# Side-chain replacements in a minibinder against hydrogenase maturation protease

The target is a bacterial hydrogenase maturation protease.

Target sequence: MANWLLELTTHGYLHMPAVLAERYFPSGVLVAFLRDNEIWLAPLRGPAAGGLLLKQRNARGDRSVLLSEVLPPPTPPGYRRAVWDEEHGVLRIARDPTLEHTS

Starting binder sequence: NKEEEKITKEQVKVLAIELRTFRKAVSDSDDLEELQDYGYMGLQFYKETIAVKKKAEAAGSEGMKEPVKKLKKLEKQFKELLKYIARKIKKAEQ

Predicted structure:
Amino acid sequence: MANWLLELTTHGYLHMPAVLAERYFPSGVLVAFLRDNEIWLAPLRGPAAGGLLLKQRNARGDRSVLLSEVLPPPTPPGYRRAVWDEEHGVLRIARDPTLEHTS
Amino acid sequence: NKEEEKITKEQVKVLAIELRTFRKAVSDSDDLEELQDYGYMGLQFYKETIAVKKKAEAAGSEGMKEPVKKLKKLEKQFKELLKYIARKIKKAEQ
Repeated sequence: MANWLLELTTHGYLHMPAVLAERYFPSGVLVAFLRDNEIWLAPLRGPAAGGLLLKQRNARGDRSVLLSEVLPPPTPPGYRRAVWDEEHGVLRIARDPTLEHTS
Repeated sequence: NKEEEKITKEQVKVLAIELRTFRKAVSDSDDLEELQDYGYMGLQFYKETIAVKKKAEAAGSEGMKEPVKKLKKLEKQFKELLKYIARKIKKAEQ
């Protein structure tokens, strides 16, 4: 079971390392929604209504996606645990930042 | 067709939100490495805006006229933002 720590910035950008994006979001397009007190990211095959674009941040291929329209205010910045859910085909991201490193 | 017009209008809304948020993120940053990442991201926004515009122009339908007008404005705004990022990078290198 692969676990990631993903940064949500103060401006609502979720940063995603290249290996994660290449493995689960190869089209670079996804839909995001809230479910079960989590942020769920589902890959899309291409552009569609409601689709969000993963933008490349650097030559290494790290990505970023803007989640501000999905996130209810206030949503604090910080690192969040994320797990790929094979059954549902989504990346599940904790809504609250990890407390271990945010104090 | 009507489905393409709906998708294009949604893409315009997303790009407009991106512009507003991204402009604030760039403005708030004085960190060189972060600004360099923003330069990379800004180029992606610029290219995406042009690609969406060209597809909408090629479709040529009446319902694409307003989205194309908005995309032309967004293209100019992202281009200006790229220039702003470049100036901030130069300042941060000093």

All structures and changes in binding described here come from computation, not from experiment.

## Glu10Leu and Phe22Tyr

What do Glu10Leu and Phe22Tyr do to the starting binder, our first template? Together, these helix 1 replacements are predicted to be deleterious, so the template stays. Leucine rests against the target's Ala49 as glutamate does, and either ring at binder position 22 only grazes the target's Tyr13. These similar contacts do not explain the loss.

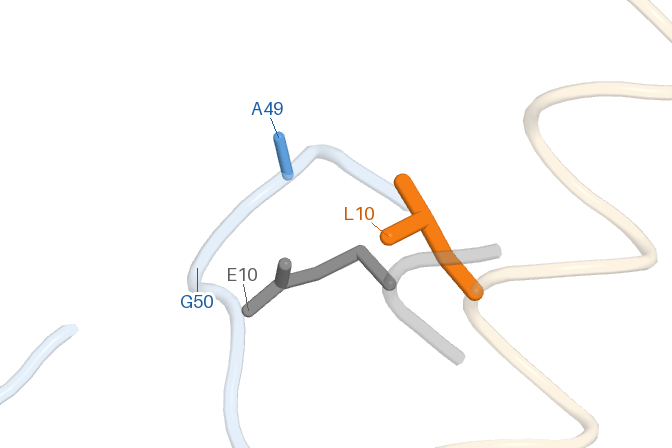
Glu10Leu, with the old side chain in gray, the new one in orange and the target's Ala49 and Gly50 in blue. Each close-up shows one of several predicted models, with close polar atoms joined by dashes; the discussion ignores those that don't recur across predictions.

## Ile7Val

Does Ile7Val, in helix 1, make a difference? Predicted binding is about the same, and the template keeps isoleucine. Both side chains just brush the target's Ala49, so removing one carbon probably costs little.

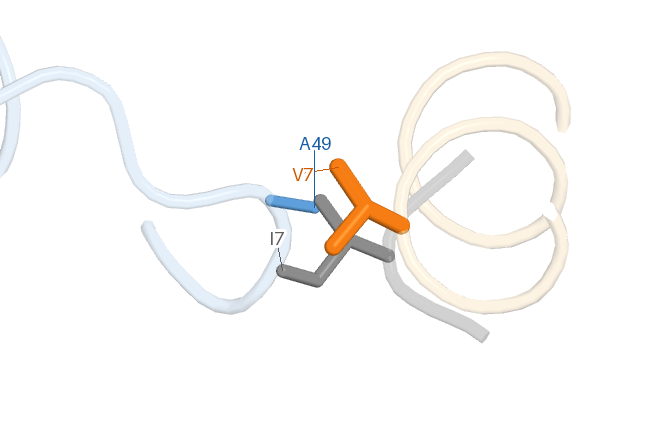
Ile7Val beside the target's Ala49.

## Asp28Glu and Met41Ser

How does the binder fare with Asp28Glu in helix 1 and Met41Ser in helix 2? Predicted binding is weaker, and neither is kept.

Glu28 preserves a hydrogen bond to the target's His11 but loses aspartate's packing against it. Met41 lies against the target's Tyr13, Arg57 and Ser64, contacts that serine trades for a hydrogen bond to the target's Gln56 backbone. Lost packing is a plausible cause, though either replacement could be responsible.

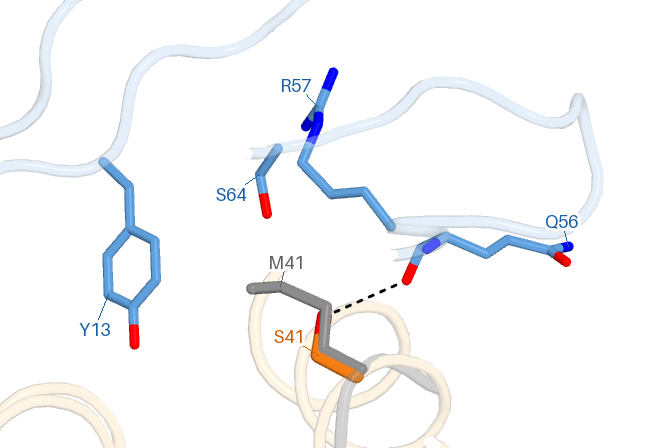
Met41Ser among the target's Tyr13, Gln56, Arg57 and Ser64.

## Thr21Asn

What follows from Thr21Asn in helix 1? The replacement is predicted to be neutral and is not adopted. Threonine touches the target's His11, Tyr13 and Leu66, while asparagine retains only Leu66, which suggests that this position can spare its contacts with the two rings.

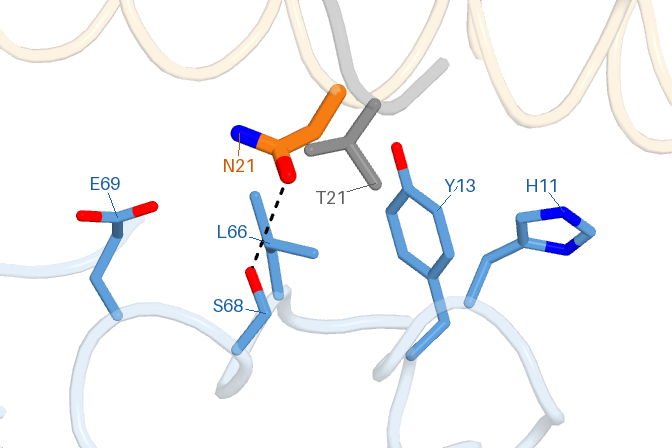
Thr21Asn with the target's His11, Tyr13, Leu66, Ser68 and Glu69.

## Glu10Met and Met41Arg

What if Glu10Met is paired with Met41Arg? Predicted binding is far weaker, leaving the template unchanged.

In the template, Glu10 meets the target's Ala49, and Met41 sits among the target's Tyr13, Arg57 and Ser64. The variant cannot be placed reliably, so its contacts are unknown. A new positive charge beside Arg57 could be unfavorable, but this pair does not isolate that effect.

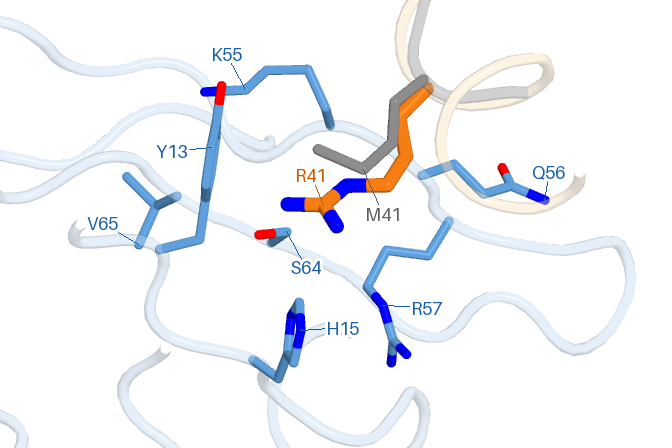
Met41Arg overlaid on the template's pose, near target residues including Tyr13, Lys55, Arg57 and Ser64.

## Ser61Thr

Does Ser61Thr, in a binder loop, matter? It leaves predicted binding essentially unchanged, and serine stays. Neither residue makes lasting contact with the target, so the added methyl group presumably has nothing to engage.

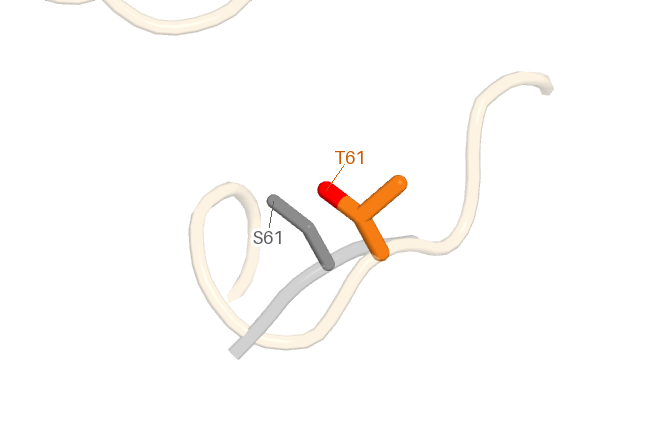
Ser61Thr, with no target residue close enough to show.

## Glu18Tyr

How does helix 1 respond to Glu18Tyr? This replacement is predicted to be strongly deleterious and is dropped.

The binder's Glu18 forms a salt bridge with the target's Lys55 and leans against its Leu66. With tyrosine, no dependable binding arrangement emerges. A bulky, neutral ring cannot supply the same charge pairing and may also fit poorly against these target strands.

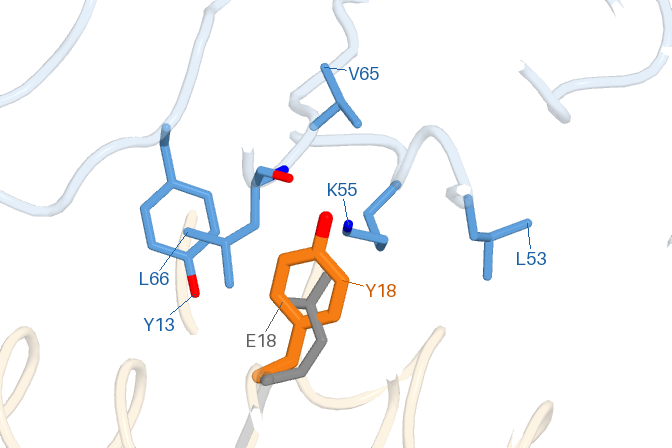
Glu18Tyr overlaid on the template's pose, with the target's Tyr13, Leu53, Lys55, Val65 and Leu66.

## Arg87Lys

What is the effect of Arg87Lys in helix 3? The prediction is neutral, so the template retains arginine. The positive charge is conserved, and neither side chain consistently reaches the target.

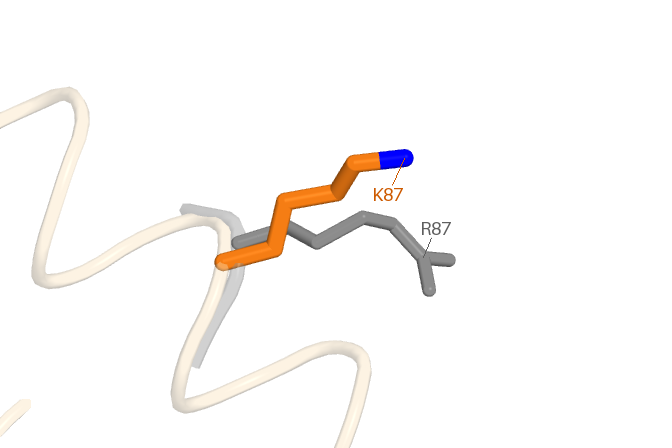
Arg87Lys, with no target residue within drawing distance.

## Phe22Leu and Gln44Asp

What comes of Phe22Leu in helix 1 with Gln44Asp in helix 2? Predicted binding is stronger, and this variant becomes the template.

Where Phe22 hardly reaches the target's Tyr13, Leu22 hydrogen bonds to it through the binder backbone. Asp44 keeps glutamine's packing against the target's Lys55 and adds a hydrogen bond to the backbone of the adjacent Gln56. The binder's Met41 also gains packing against Lys55 and a backbone-to-backbone hydrogen bond with Gln56. The smaller side chains may let the helices settle more snugly against the target's strands, though neither can be credited alone.

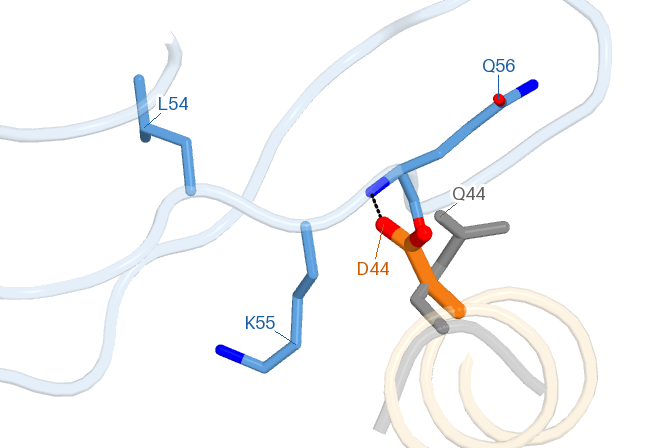
Gln44Asp alongside the target's Leu54, Lys55 and Gln56.

## Asp44Leu

What does Asp44Leu do to the new template? It makes predicted binding much weaker, so aspartate stays. Leucine's side chain cannot reproduce aspartate's hydrogen bond to the target's Gln56 backbone, and the variant's placement is uncertain. This site beside the target's Lys55 may need a group capable of hydrogen bonding.

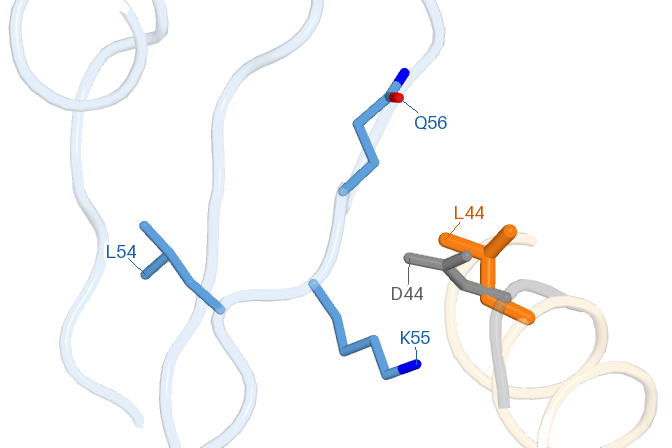
Asp44Leu next to the target's Leu54, Lys55 and Gln56.

## Glu18Ala and Asp44Leu

And if Glu18Ala accompanies Asp44Leu? The pair is predicted to be strongly deleterious and is set aside.

It removes the groups that form the salt bridge to the target's Lys55 and the hydrogen bond to its Gln56, and yields no trustworthy pose. Since Asp44Leu alone carries a large penalty, this says little about Ala18 itself.

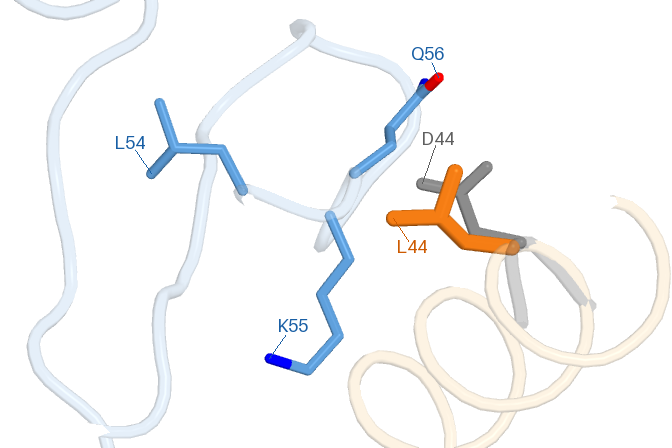
Asp44Leu overlaid on the template's pose, by the target's Leu54, Lys55 and Gln56.

## Leu22Val and Tyr38Ala

How do Leu22Val in helix 1 and Tyr38Ala in helix 2 work together? Predicted binding falls sharply, and both are discarded.

Val22 packs against the target's Tyr13 in place of Leu22's backbone hydrogen bond, while Ala38 loses tyrosine's light touch on the target's His11 and Tyr13. Elsewhere, the binder's Glu18 gains a hydrogen bond to Tyr13 and its Lys24 meets His11, but its Met41 leaves the target's Ser64. The interface seems to shift unfavorably, with each replacement's share unresolved.

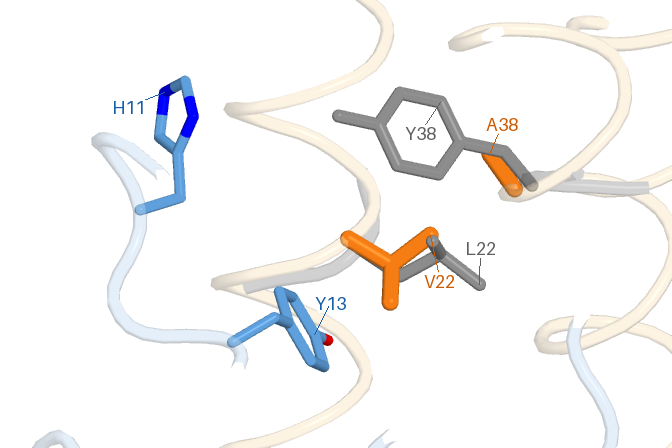
Leu22Val and Tyr38Ala with the target's His11 and Tyr13.

## Tyr38Ser and Met41Tyr

What about Tyr38Ser and Met41Tyr, both in helix 2? The variant is predicted to bind far more weakly, and the template stands.

Tyr38 only skims the target's His11 and Tyr13, whereas Met41 nestles among its Tyr13, Lys55, Arg57 and Ser64. A rigid ring may not fit where flexible methionine does, but with two replacements and no reliable model of the complex, that remains tentative.

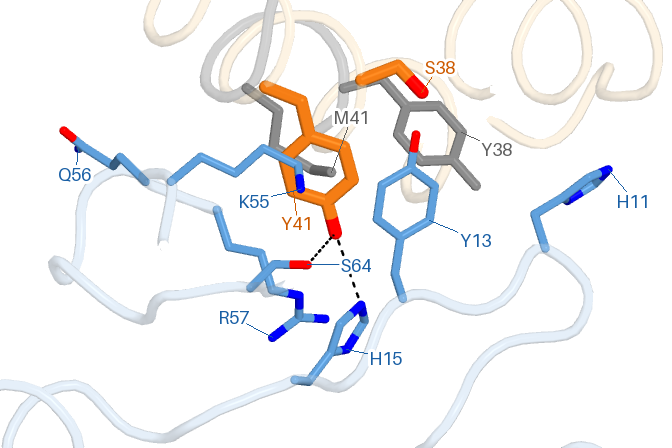
Met41Tyr and Tyr38Ser near target residues including His11, Tyr13, Lys55, Arg57 and Ser64.

## Asp28His and Met41Asp

Where do Asp28His and Met41Asp lead? To much weaker predicted binding, so neither is carried forward.

The template's Asp28 hydrogen bonds to the target's His11, and its Met41 spans the target surface from Tyr13 to Arg57. The variant's contacts cannot be assigned with confidence. Short, charged aspartate is probably a poor substitute for methionine even near positive residues, although His28 may contribute too.

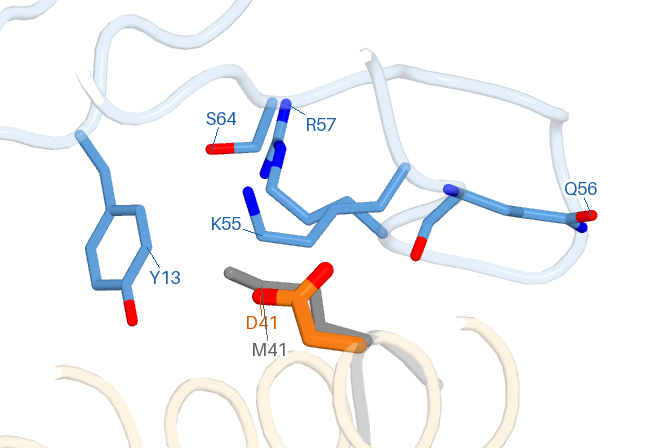
Met41Asp overlaid on the template's pose, amid the target's Tyr13, Lys55, Gln56, Arg57 and Ser64.

## Phe45Lys

What happens with Phe45Lys in helix 2? A strongly deleterious effect is predicted, and phenylalanine stays. Its ring lies against the target's Leu53 and Lys55, while the lysine variant finds no convincing position. The likely costs are lost hydrophobic packing and repulsion from Lys55.

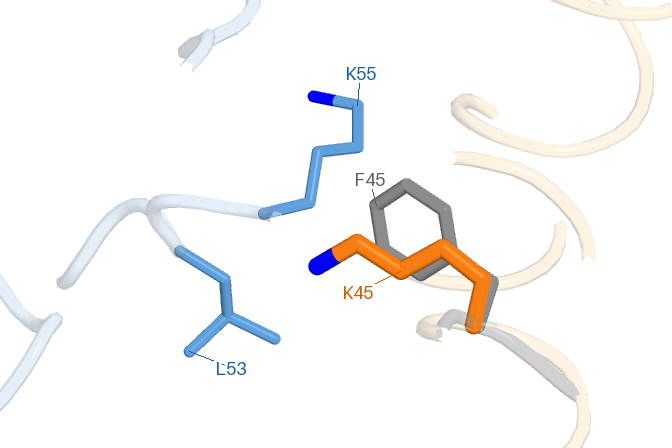
Phe45Lys overlaid on the template's pose, facing the target's Leu53 and Lys55.

## Glu48Ile

How does Glu48Ile, one turn along helix 2, compare with the template? It is predicted to be beneficial and is adopted. Glutamate scarcely reaches the target's Leu53, whereas isoleucine packs against it. A branched hydrocarbon probably suits that nonpolar neighbor better than a carboxylate does.

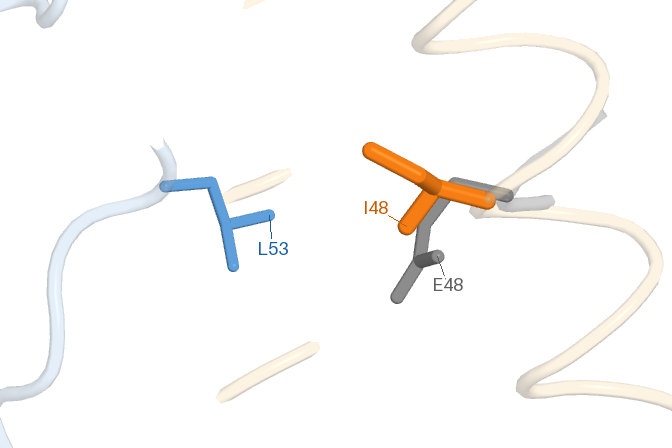
Glu48Ile beside the target's Leu53.

## Asp37Ile

What does Asp37Ile do earlier in the same helix? Predicted binding is far weaker, so the template keeps aspartate. Both side chains rest against the target's Arg57, but only aspartate forms a salt bridge with it. That points to charge pairing as the main contribution here.

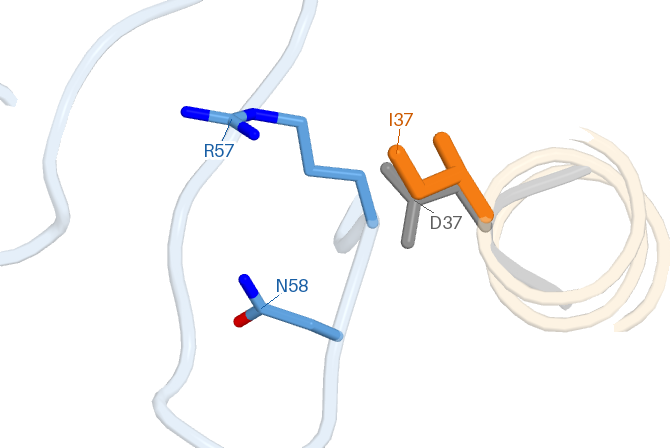
Asp37Ile with the target's Arg57 and Asn58.

## Glu10Ala

Does Glu10Ala in helix 1 change anything? It strengthens predicted binding and joins the template.

Alanine touches the target's Ala49 just as glutamate does, so the contacts offer no clear explanation. A small, uncharged residue may sit more comfortably against this target loop. That would fit the earlier leucine and methionine variants, though each carries a second replacement.

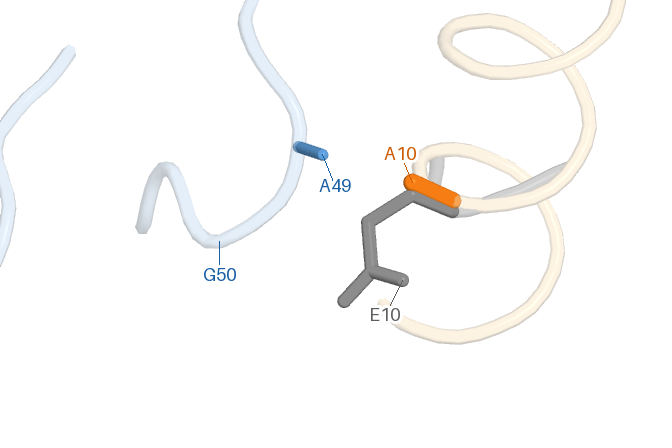
Glu10Ala near the target's Ala49 and Gly50.

## Asp44Tyr and Phe45Leu

What results from the neighboring replacements Asp44Tyr and Phe45Leu? The pair is predicted to be beneficial, and both enter the template.

Tyr44 gives up aspartate's hydrogen bond to the target's Gln56 backbone, but packs along the target's Lys55 and Gln56 and hydrogen bonds to its Arg63. Leu45 still touches Lys55, and the binder's Glu18 gains packing there, while binder positions 45 and 48 both lose their packing against the target's Leu53. Tyrosine may succeed at position 44, where leucine does not, because it combines a broad surface with a polar tip. Its effect cannot be separated from that of Phe45Leu.

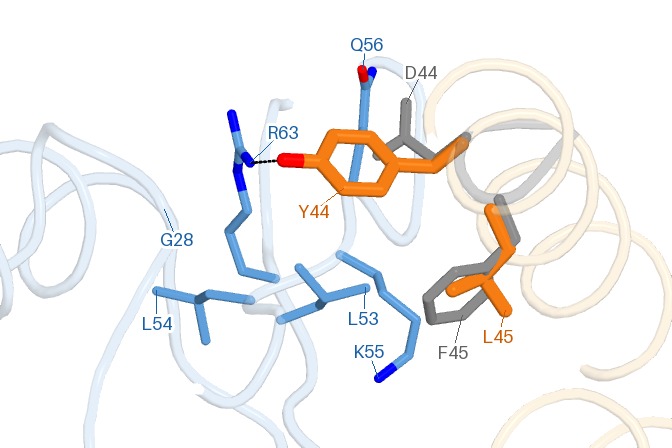
Asp44Tyr and Phe45Leu with target residues including Leu53, Lys55, Gln56 and Arg63.

## Glu10Ala, Phe22Leu, Gln44Tyr, Phe45Leu and Glu48Ile together

The best variant overall carries these five replacements, and its predicted binding is far stronger than that of the starting binder.

Final binder sequence: NKEEEKITKAQVKVLAIELRTLRKAVSDSDDLEELQDYGYMGLYLYKITIAVKKKAEAAGSEGMKEPVKKLKKLEKQFKELLKYIARKIKKAEQ

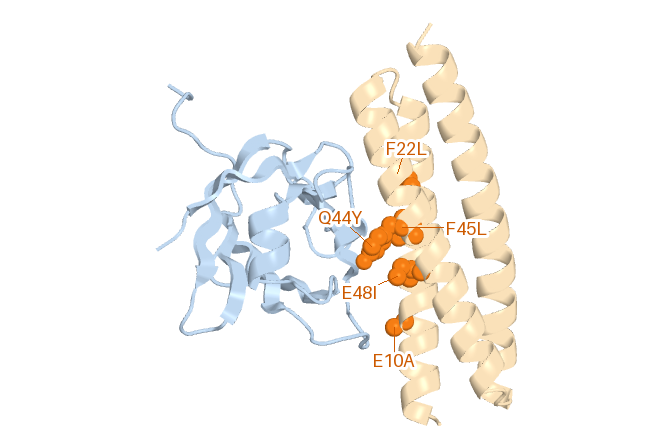
The whole final complex, with the target in pale blue, the binder in pale orange and side chains that differ from the start as orange spheres.

## What this target wants from a binder

The predictions favor two helices laid across the target's Lys55, Gln56 and Arg57 and the nearby Tyr13. Acidic side chains at binder positions 18 and 37 pair with Lys55 and Arg57, respectively, and single replacements that remove either charge greatly weaken predicted binding. Methionine at binder position 41 packs centrally, and every variant lacking it fares worse, although always with a second replacement present.

Around this core, the predictions favor a side chain able to hydrogen bond at binder position 44 and a hydrophobic one at 45, with tyrosine and leucine the best pairing tried. They also favor alanine at 10 and isoleucine at 48, although the latter's packing against the target's Leu53 does not persist in the final model. Leucine at binder position 22 is supported only as part of a pair.

The replacements to avoid, by these predictions, are those that remove either salt bridge, put leucine at binder position 44 or put lysine at 45, and Met41 is safest left alone. Conservative replacements at binder positions 7, 61 and 87, like asparagine at 21, make little predicted difference.